User: The target is a DUF6176 family protein from Halorubellus.

Target sequence: MTEVQLARCEVRSGKEDRIRDWYETLANDRFSETAASLVSEGTLTESAFLQQNEGGASYLYVLMEWTDSDDAPPSADETLAIVEEHHDVLAETLVGEDWEELEPLGHMVNPER

Starting minibinder sequence: MSFLEELREAADDPERVAAVILRRADEGGEEQFRSSVREVSPLAAHALKRAVRKLREGKGDARETARRFIRRAGLNR

Reply: Every structure and outcome here is a computer prediction, with nothing measured in a lab.

User: What does R50N+A73L do to the binder?

Reply: R50 lies in helix 4 and A73 in helix 5. Neither has known contacts, because the starting design cannot be placed reliably on the target. The variant underperforms the start in silico. Its placement is also uncertain, leaving no structural explanation.

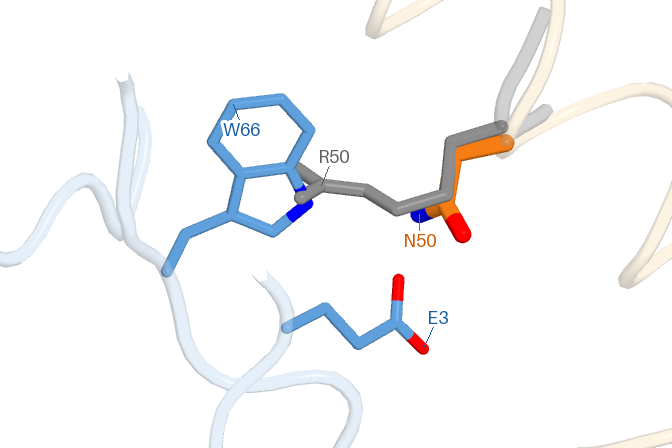
R50N near target E3 and W66, with the old binder laid onto the new pose, the old side chain in gray, the new in orange and target residues in blue. Dashes in these pictures mark polar contacts in a single prediction; only those that persist from model to model count as bonds in the text.

User: How about R50Y+K59Y?

Reply: These replace positive residues in helix 4 and the following loop, neither with an established partner. The pair is predicted to diminish binding, and no dependable pose emerges. Losing positive charge might matter against such an acidic target.

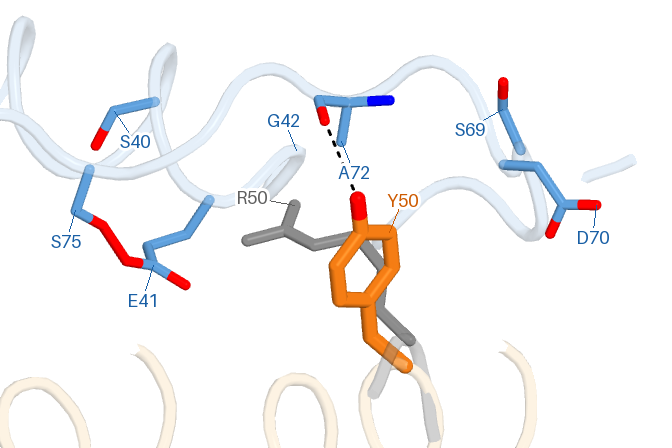
R50Y with target S40, E41, G42, S69 and D70.

User: And H46R+R72D?

Reply: H46 in helix 4 and R72 in helix 5 likewise have no contacts to go on. This variant is expected to be a weaker binder than the start. Its docking remains unresolved, so the cause is unclear.

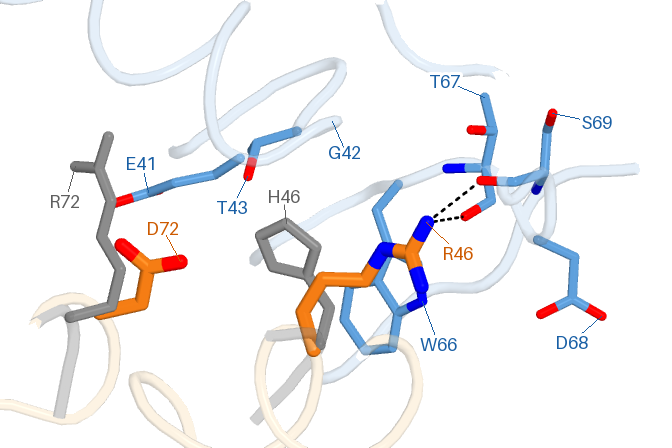
H46R+R72D with target E41, T43, W66 and D68.

User: What happens with A45I+H46L?

Reply: These neighbors in helix 4, with no known partners, both become more hydrophobic. Predicted affinity is about unchanged, and the binder still has no definite position. The start remains the best design so far.

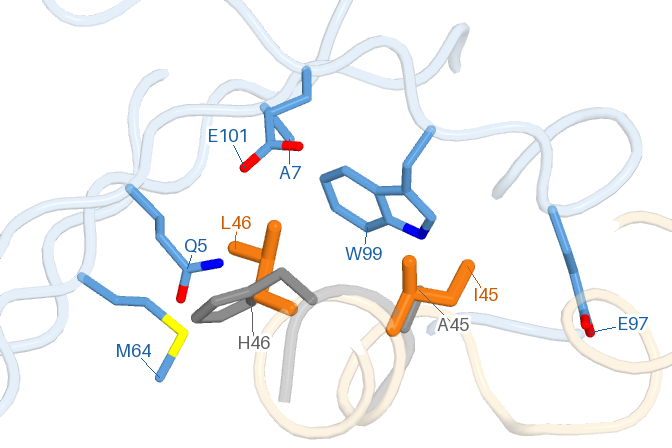
A45I+H46L near target Q5, A7, M64 and W99, with the old binder laid onto the new pose.

User: What about K54R+R72Q?

Reply: K54 in helix 4 and R72 in helix 5 have no defined contacts in the start. Together the swaps are expected to enhance affinity, and both carry forward in the best design so far.

A credible pose now appears. Binder R54 hydrogen bonds to the backbone of target D70, while binder Q72 rests against target E41 and uses its own backbone to hydrogen bond with target H87. Arginine offers more hydrogen bond donors than lysine, and glutamine may fit more compactly than arginine, but either swap could be responsible.

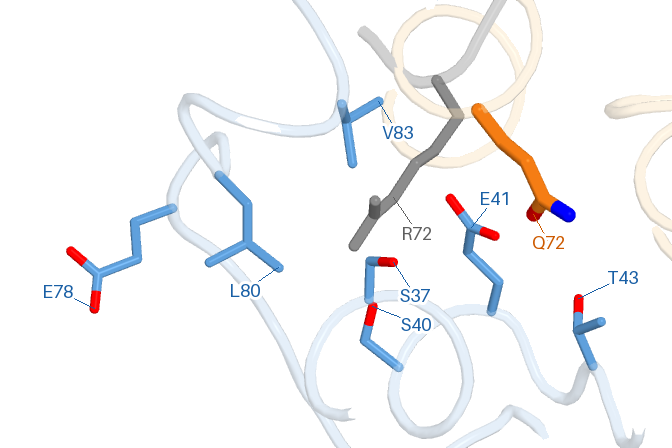
R72Q with target S37, S40, E41, T43 and V83.

User: What does P42F+Q72R do from there?

Reply: Binder P42, in the loop before helix 4, nestles against target A7, V62 and W99, and Q72 holds target E41 and H87. The variant underperforms the best design so far in silico, and the pose becomes unreliable. Phenylalanine may crowd the proline's site, though restoring R72 could also contribute.

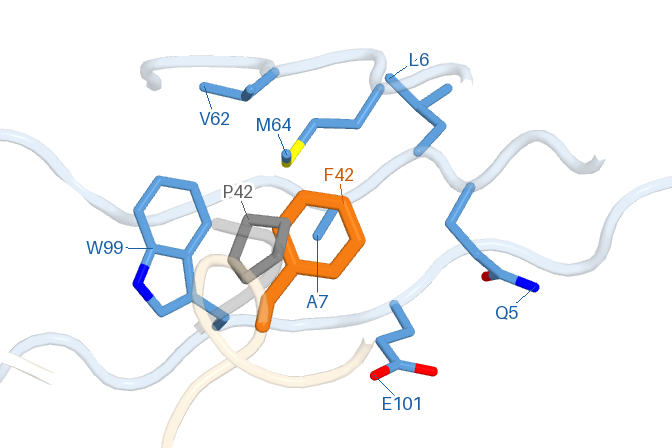
P42F with target A7, V62, M64 and W99.

User: How does R71Y+R77L fare?

Reply: Binder R71 in helix 5 only grazes target T79 and V83. The terminal R77 lies against target H87 and forms a salt bridge with target D88. Binding is predicted to diminish sharply, with no trustworthy pose left. Leucine cannot keep that bridge, and removing two positive charges may weaken attraction to the acidic surface.

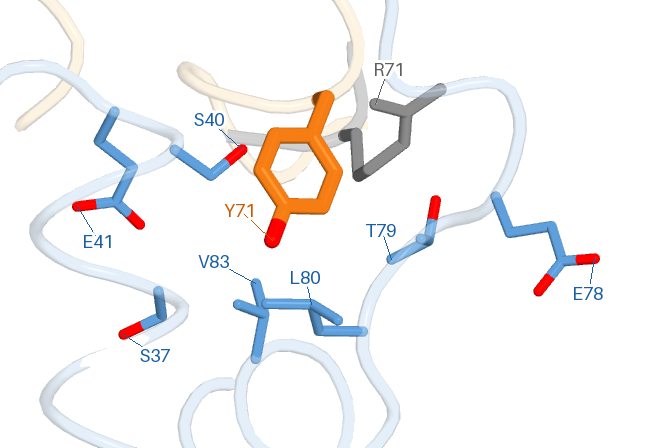
R71Y with target E41, T79, L80 and V83.

User: And V37L+H46E?

Reply: Binder V37 in helix 3 brushes target Q5. H46 leans on target W66 and hydrogen bonds to target T43 and the backbone of E41. This is expected to be a much weaker binder, and its placement is uncertain. A negative glutamate near target E41 is a plausible cause, although the larger leucine is not tested alone.

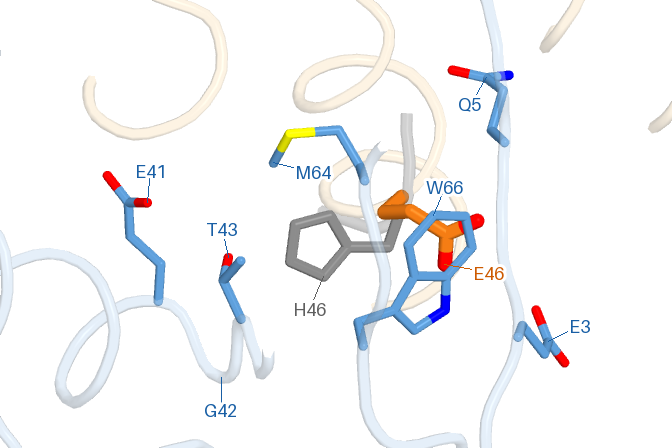
H46E near target E41, T43 and W66, with the variant laid onto the earlier design's pose.

User: What about H46R+Q72D?

Reply: Both binder residues meet target E41, with H46 also touching target T43 and W66, and Q72 bonding to target H87. The swaps are expected to reduce affinity greatly, and the pose no longer holds. Arginine may fit the histidine's site poorly, and aspartate may repel target E41. The same two residues also set back the starting design.

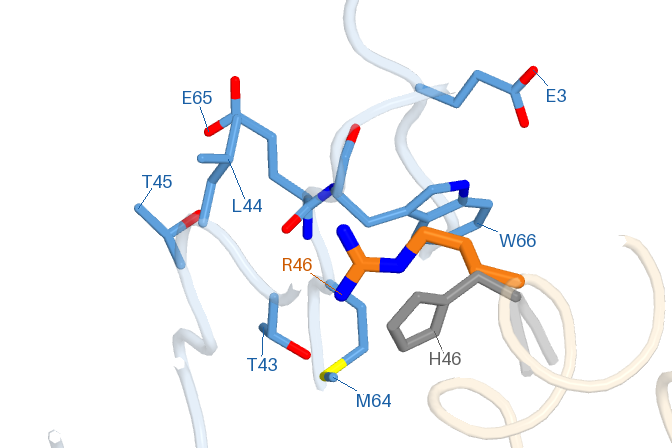
H46R near target E3, T43, M64 and W66, with the variant laid onto the earlier design's pose.

User: What comes of R8K+P42R?

Reply: Binder R8 in helix 1 forms a salt bridge with target E97, and P42 occupies the patch of target A7, V62 and W99. The variant underperforms badly in silico and cannot be docked with confidence. Lysine keeps its charge, so the likelier problem is a long, charged arginine on a hydrophobic patch.

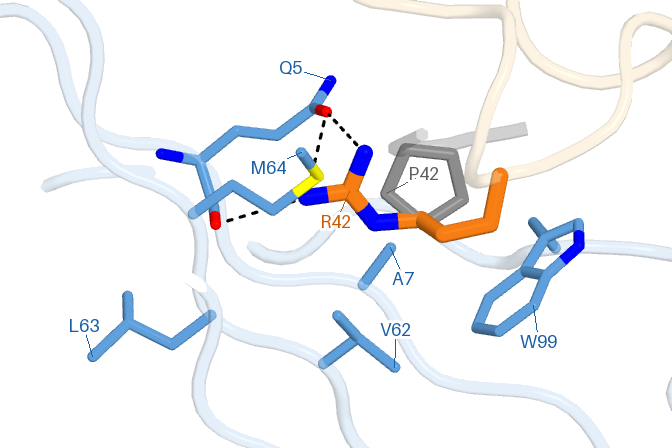
P42R with target Q5, A7, V62, M64 and W99.

User: How about R50V+R77K?

Reply: Binder R50 hydrogen bonds to the backbone of target E41, while R77 engages target H87 and D88. The pair is predicted to diminish binding, leaving the pose in doubt. Valine's side chain cannot donate that hydrogen bond, and lysine may be an imperfect substitute for arginine's broad, flat tip.

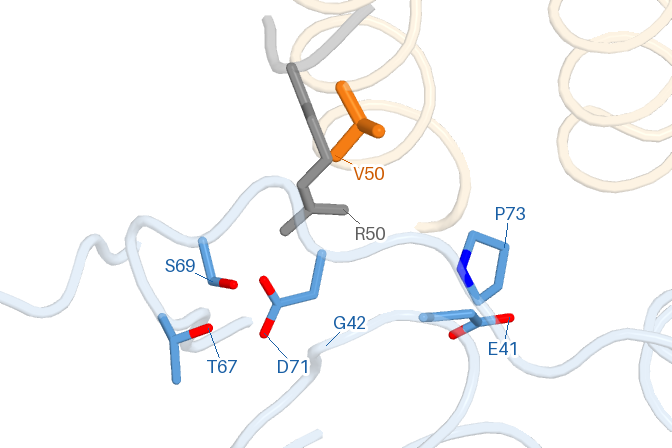
R50V with target E41, G42, T67 and S69.

User: And R8Y+A73V?

Reply: Binder R8 pairs with target E97, and A73 lightly touches target H87. Affinity is expected to drop steeply, and no reliable pose survives. Tyrosine cannot form the salt bridge, while branched valine suits a helix less well than alanine. Either could contribute.

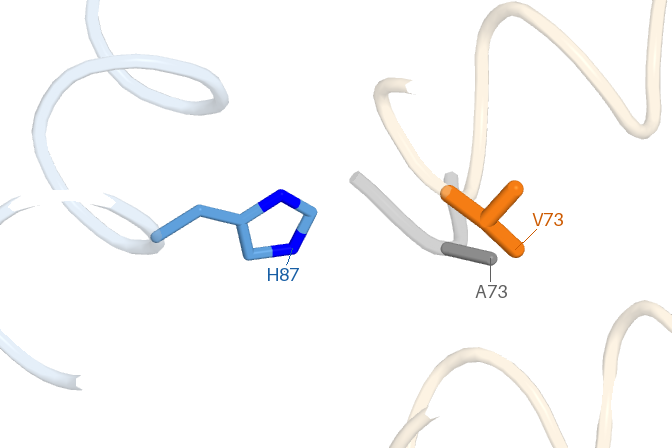
A73V with target H87.

User: What does E64N+R68Q do?

Reply: Both sit in binder helix 5. E64 has no consistent partner, but R68 lies against target P73 and hydrogen bonds to the backbones of target S40, P73 and P74. The result is expected to be a far weaker binder, with an unsettled pose. Shorter glutamine probably cannot span those backbone groups as arginine does.

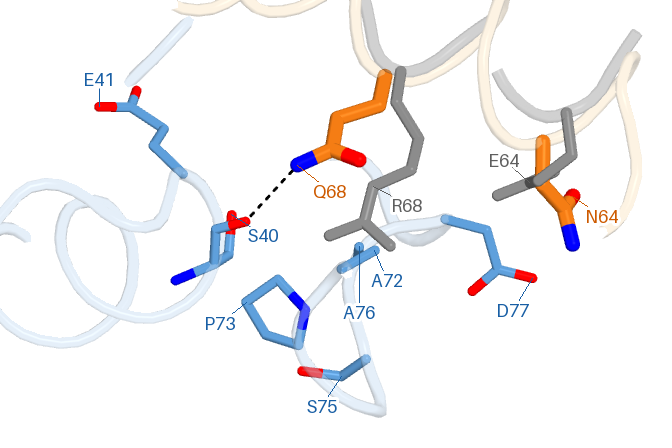
E64N+R68Q with target S40, E41, P73 and D77.

User: How does E39D+R53I fare?

Reply: Binder E39 in helix 3 makes no lasting contact. R53 in helix 4 forms a salt bridge with target D68, hydrogen bonds to the backbone of S69 and rests on D70. The variant underperforms in silico and loses its defined placement. Isoleucine presumably offers this acidic target loop little, having neither charge nor side chain donors.

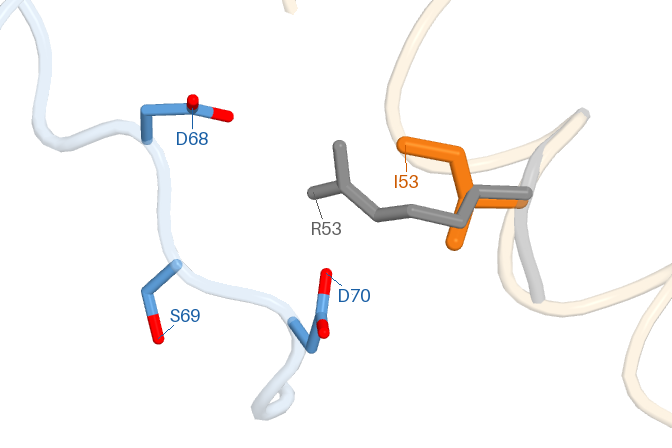
R53I near target D68, S69 and D70, with the variant laid onto the earlier design's pose.

User: What about P42F+R71K?

Reply: Binder P42 sits against target A7, V62 and W99, while R71 skims target T79 and V83. These swaps are expected to reduce affinity, and the docking turns uncertain. Phenylalanine has now fared poorly alongside two different swaps, which suggests that the site favors proline's small size or rigid backbone.

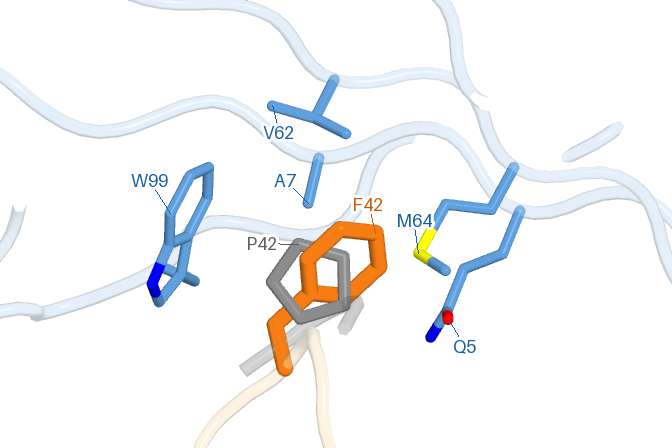
P42F with target Q5, A7, V62, M64 and W99.

User: And E39R+L43Y?

Reply: Binder E39 has no regular partner, and L43, at the start of helix 4, contacts target M64, H86, H87 and L90. The pair is predicted to boost binding greatly, and both swaps join the best design so far.

Binder Y43 still touches target M64, H86 and H87, now also meets E46, and hydrogen bonds to E46 and H86. Binder R39 lies against target E97 and makes backbone-to-backbone hydrogen bonds with D98 and W99. Tyrosine seems suited to a partly polar pocket, and the charge reversal to an acidic stretch, though their shares cannot be separated.

Elsewhere, binder R38 and K49 gain salt bridges to target E101 and E3 respectively, and the P42 backbone bonds to target Q5. Three binder contacts disappear: S41 with target W99, P42 with target A7, and H46 with target T43.

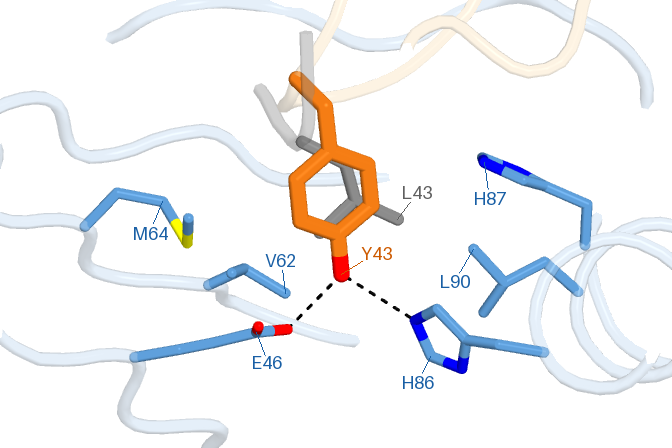
L43Y with target E46, M64, H86, H87 and L90.

User: What does R68L+Q72D do to that design?

Reply: Binder R68 now hydrogen bonds to target S40, and Q72 still meets target E41 and H87. The variant is expected to be a weaker binder. L68 touches target P74 in place of the hydrogen bond. D72 keeps the backbone bond to target H87 but brings negative charge beside E41, a likely penalty.

Binder P42 also trades target Q5 and V62 for A7. New bonds from binder R54 to target D70 and binder R71 to target S40 apparently do not compensate.

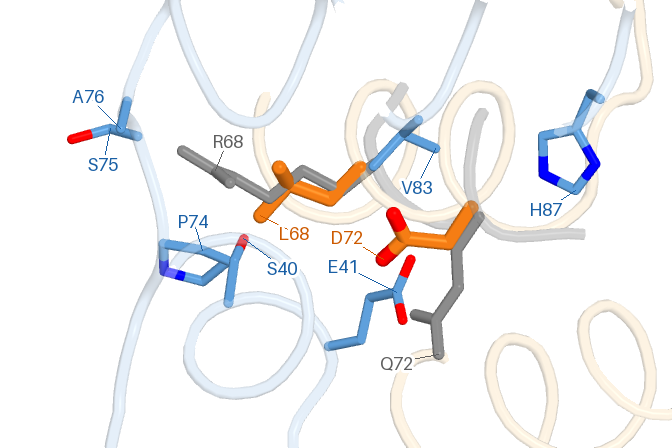
R68L+Q72D with target S40, E41, P74 and H87.

User: How about V40I+E64M?

Reply: Binder V40 in helix 3 makes glancing contact with target E97 and W99, and E64 now sits near the similarly charged target D77. The pair underperforms in silico. I40 adds no new contact, and M64 settles against target D77, removing the apparent repulsion. However, binder R50 loses its hold on target S40 and E41, which may outweigh that relief.

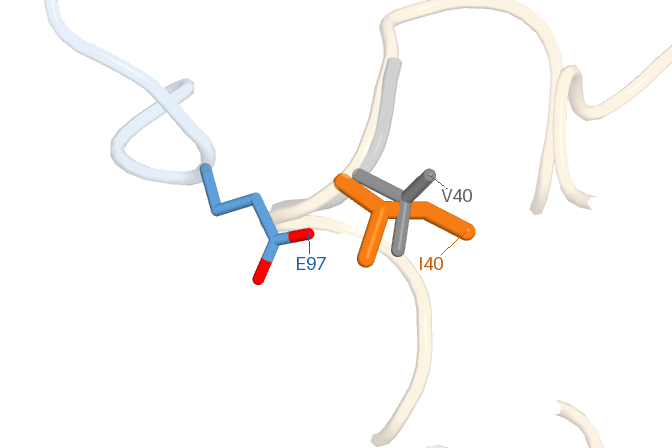
V40I with target E97.

User: And A25V+R38L?

Reply: Binder A25 in helix 2 has no persistent target contact, while R38 in helix 3 rests on target E101 and forms a salt bridge with it. The variant outperforms the best design so far in silico, so both swaps are kept.

V25 stays off the interface. Binder L38 spreads across target W99, E100 and E101, while binder R34 takes over the E101 salt bridge and hydrogen bonds to target Q5. The design probably gains nonpolar contact without sacrificing the charge pair, though an indirect effect of V25 remains possible.

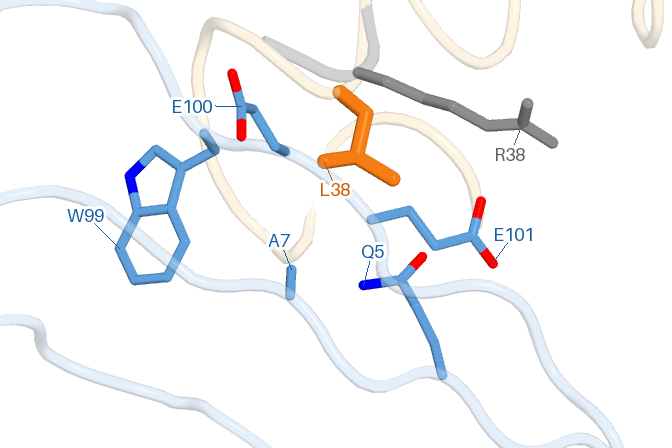
R38L with target Q5, A7, W99, E100 and E101.

User: Which design is best overall, and what does this target want?

Reply: The best carries A25V+R38L+E39R+L43Y+K54R+R72Q. It has a confidently predicted interface and is expected to be a much stronger binder than the start.

Final sequence: MSFLEELREAADDPERVAAVILRRVDEGGEEQFRSSVLRVSPYAAHALKRAVRRLREGKGDARETARRFIRQAGLNR

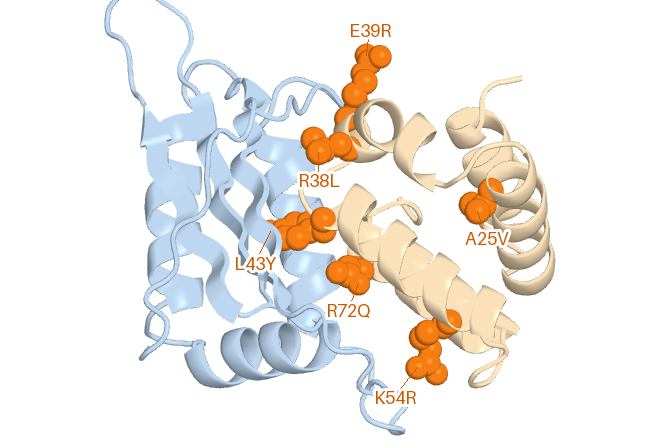
The whole final complex, with the target pale blue, the binder pale orange and side chains that differ from the start as orange spheres.

The predictions favor a snug, largely nonpolar center. Binder L38 and the compact P42 cover target W99, with P42 also reaching V62. Binder Y43 combines a ring against target M64 and H87 with hydrogen bonds to E46 and H86, and binder H46 rests on target W66.

Around that center, they favor positive side chains facing the target's acids: binder R8 at E97, R34 at E101, R39 at D98, K49 at E3, and R53 at D68 and D70. Binder R50 donates hydrogen bonds to the backbone of target S40 and E41. Neutral Q72 suits the spot beside target E41, and binder R71, Q72 and R77 all engage target H87.

The predictions disfavor bulky or charged residues at binder position 42, glutamate or arginine at 46, aspartate at 72, and replacing the arginines at 8, 50, 53, 68 or 77. Because every variant changes two residues, these preferences for single positions remain inferences.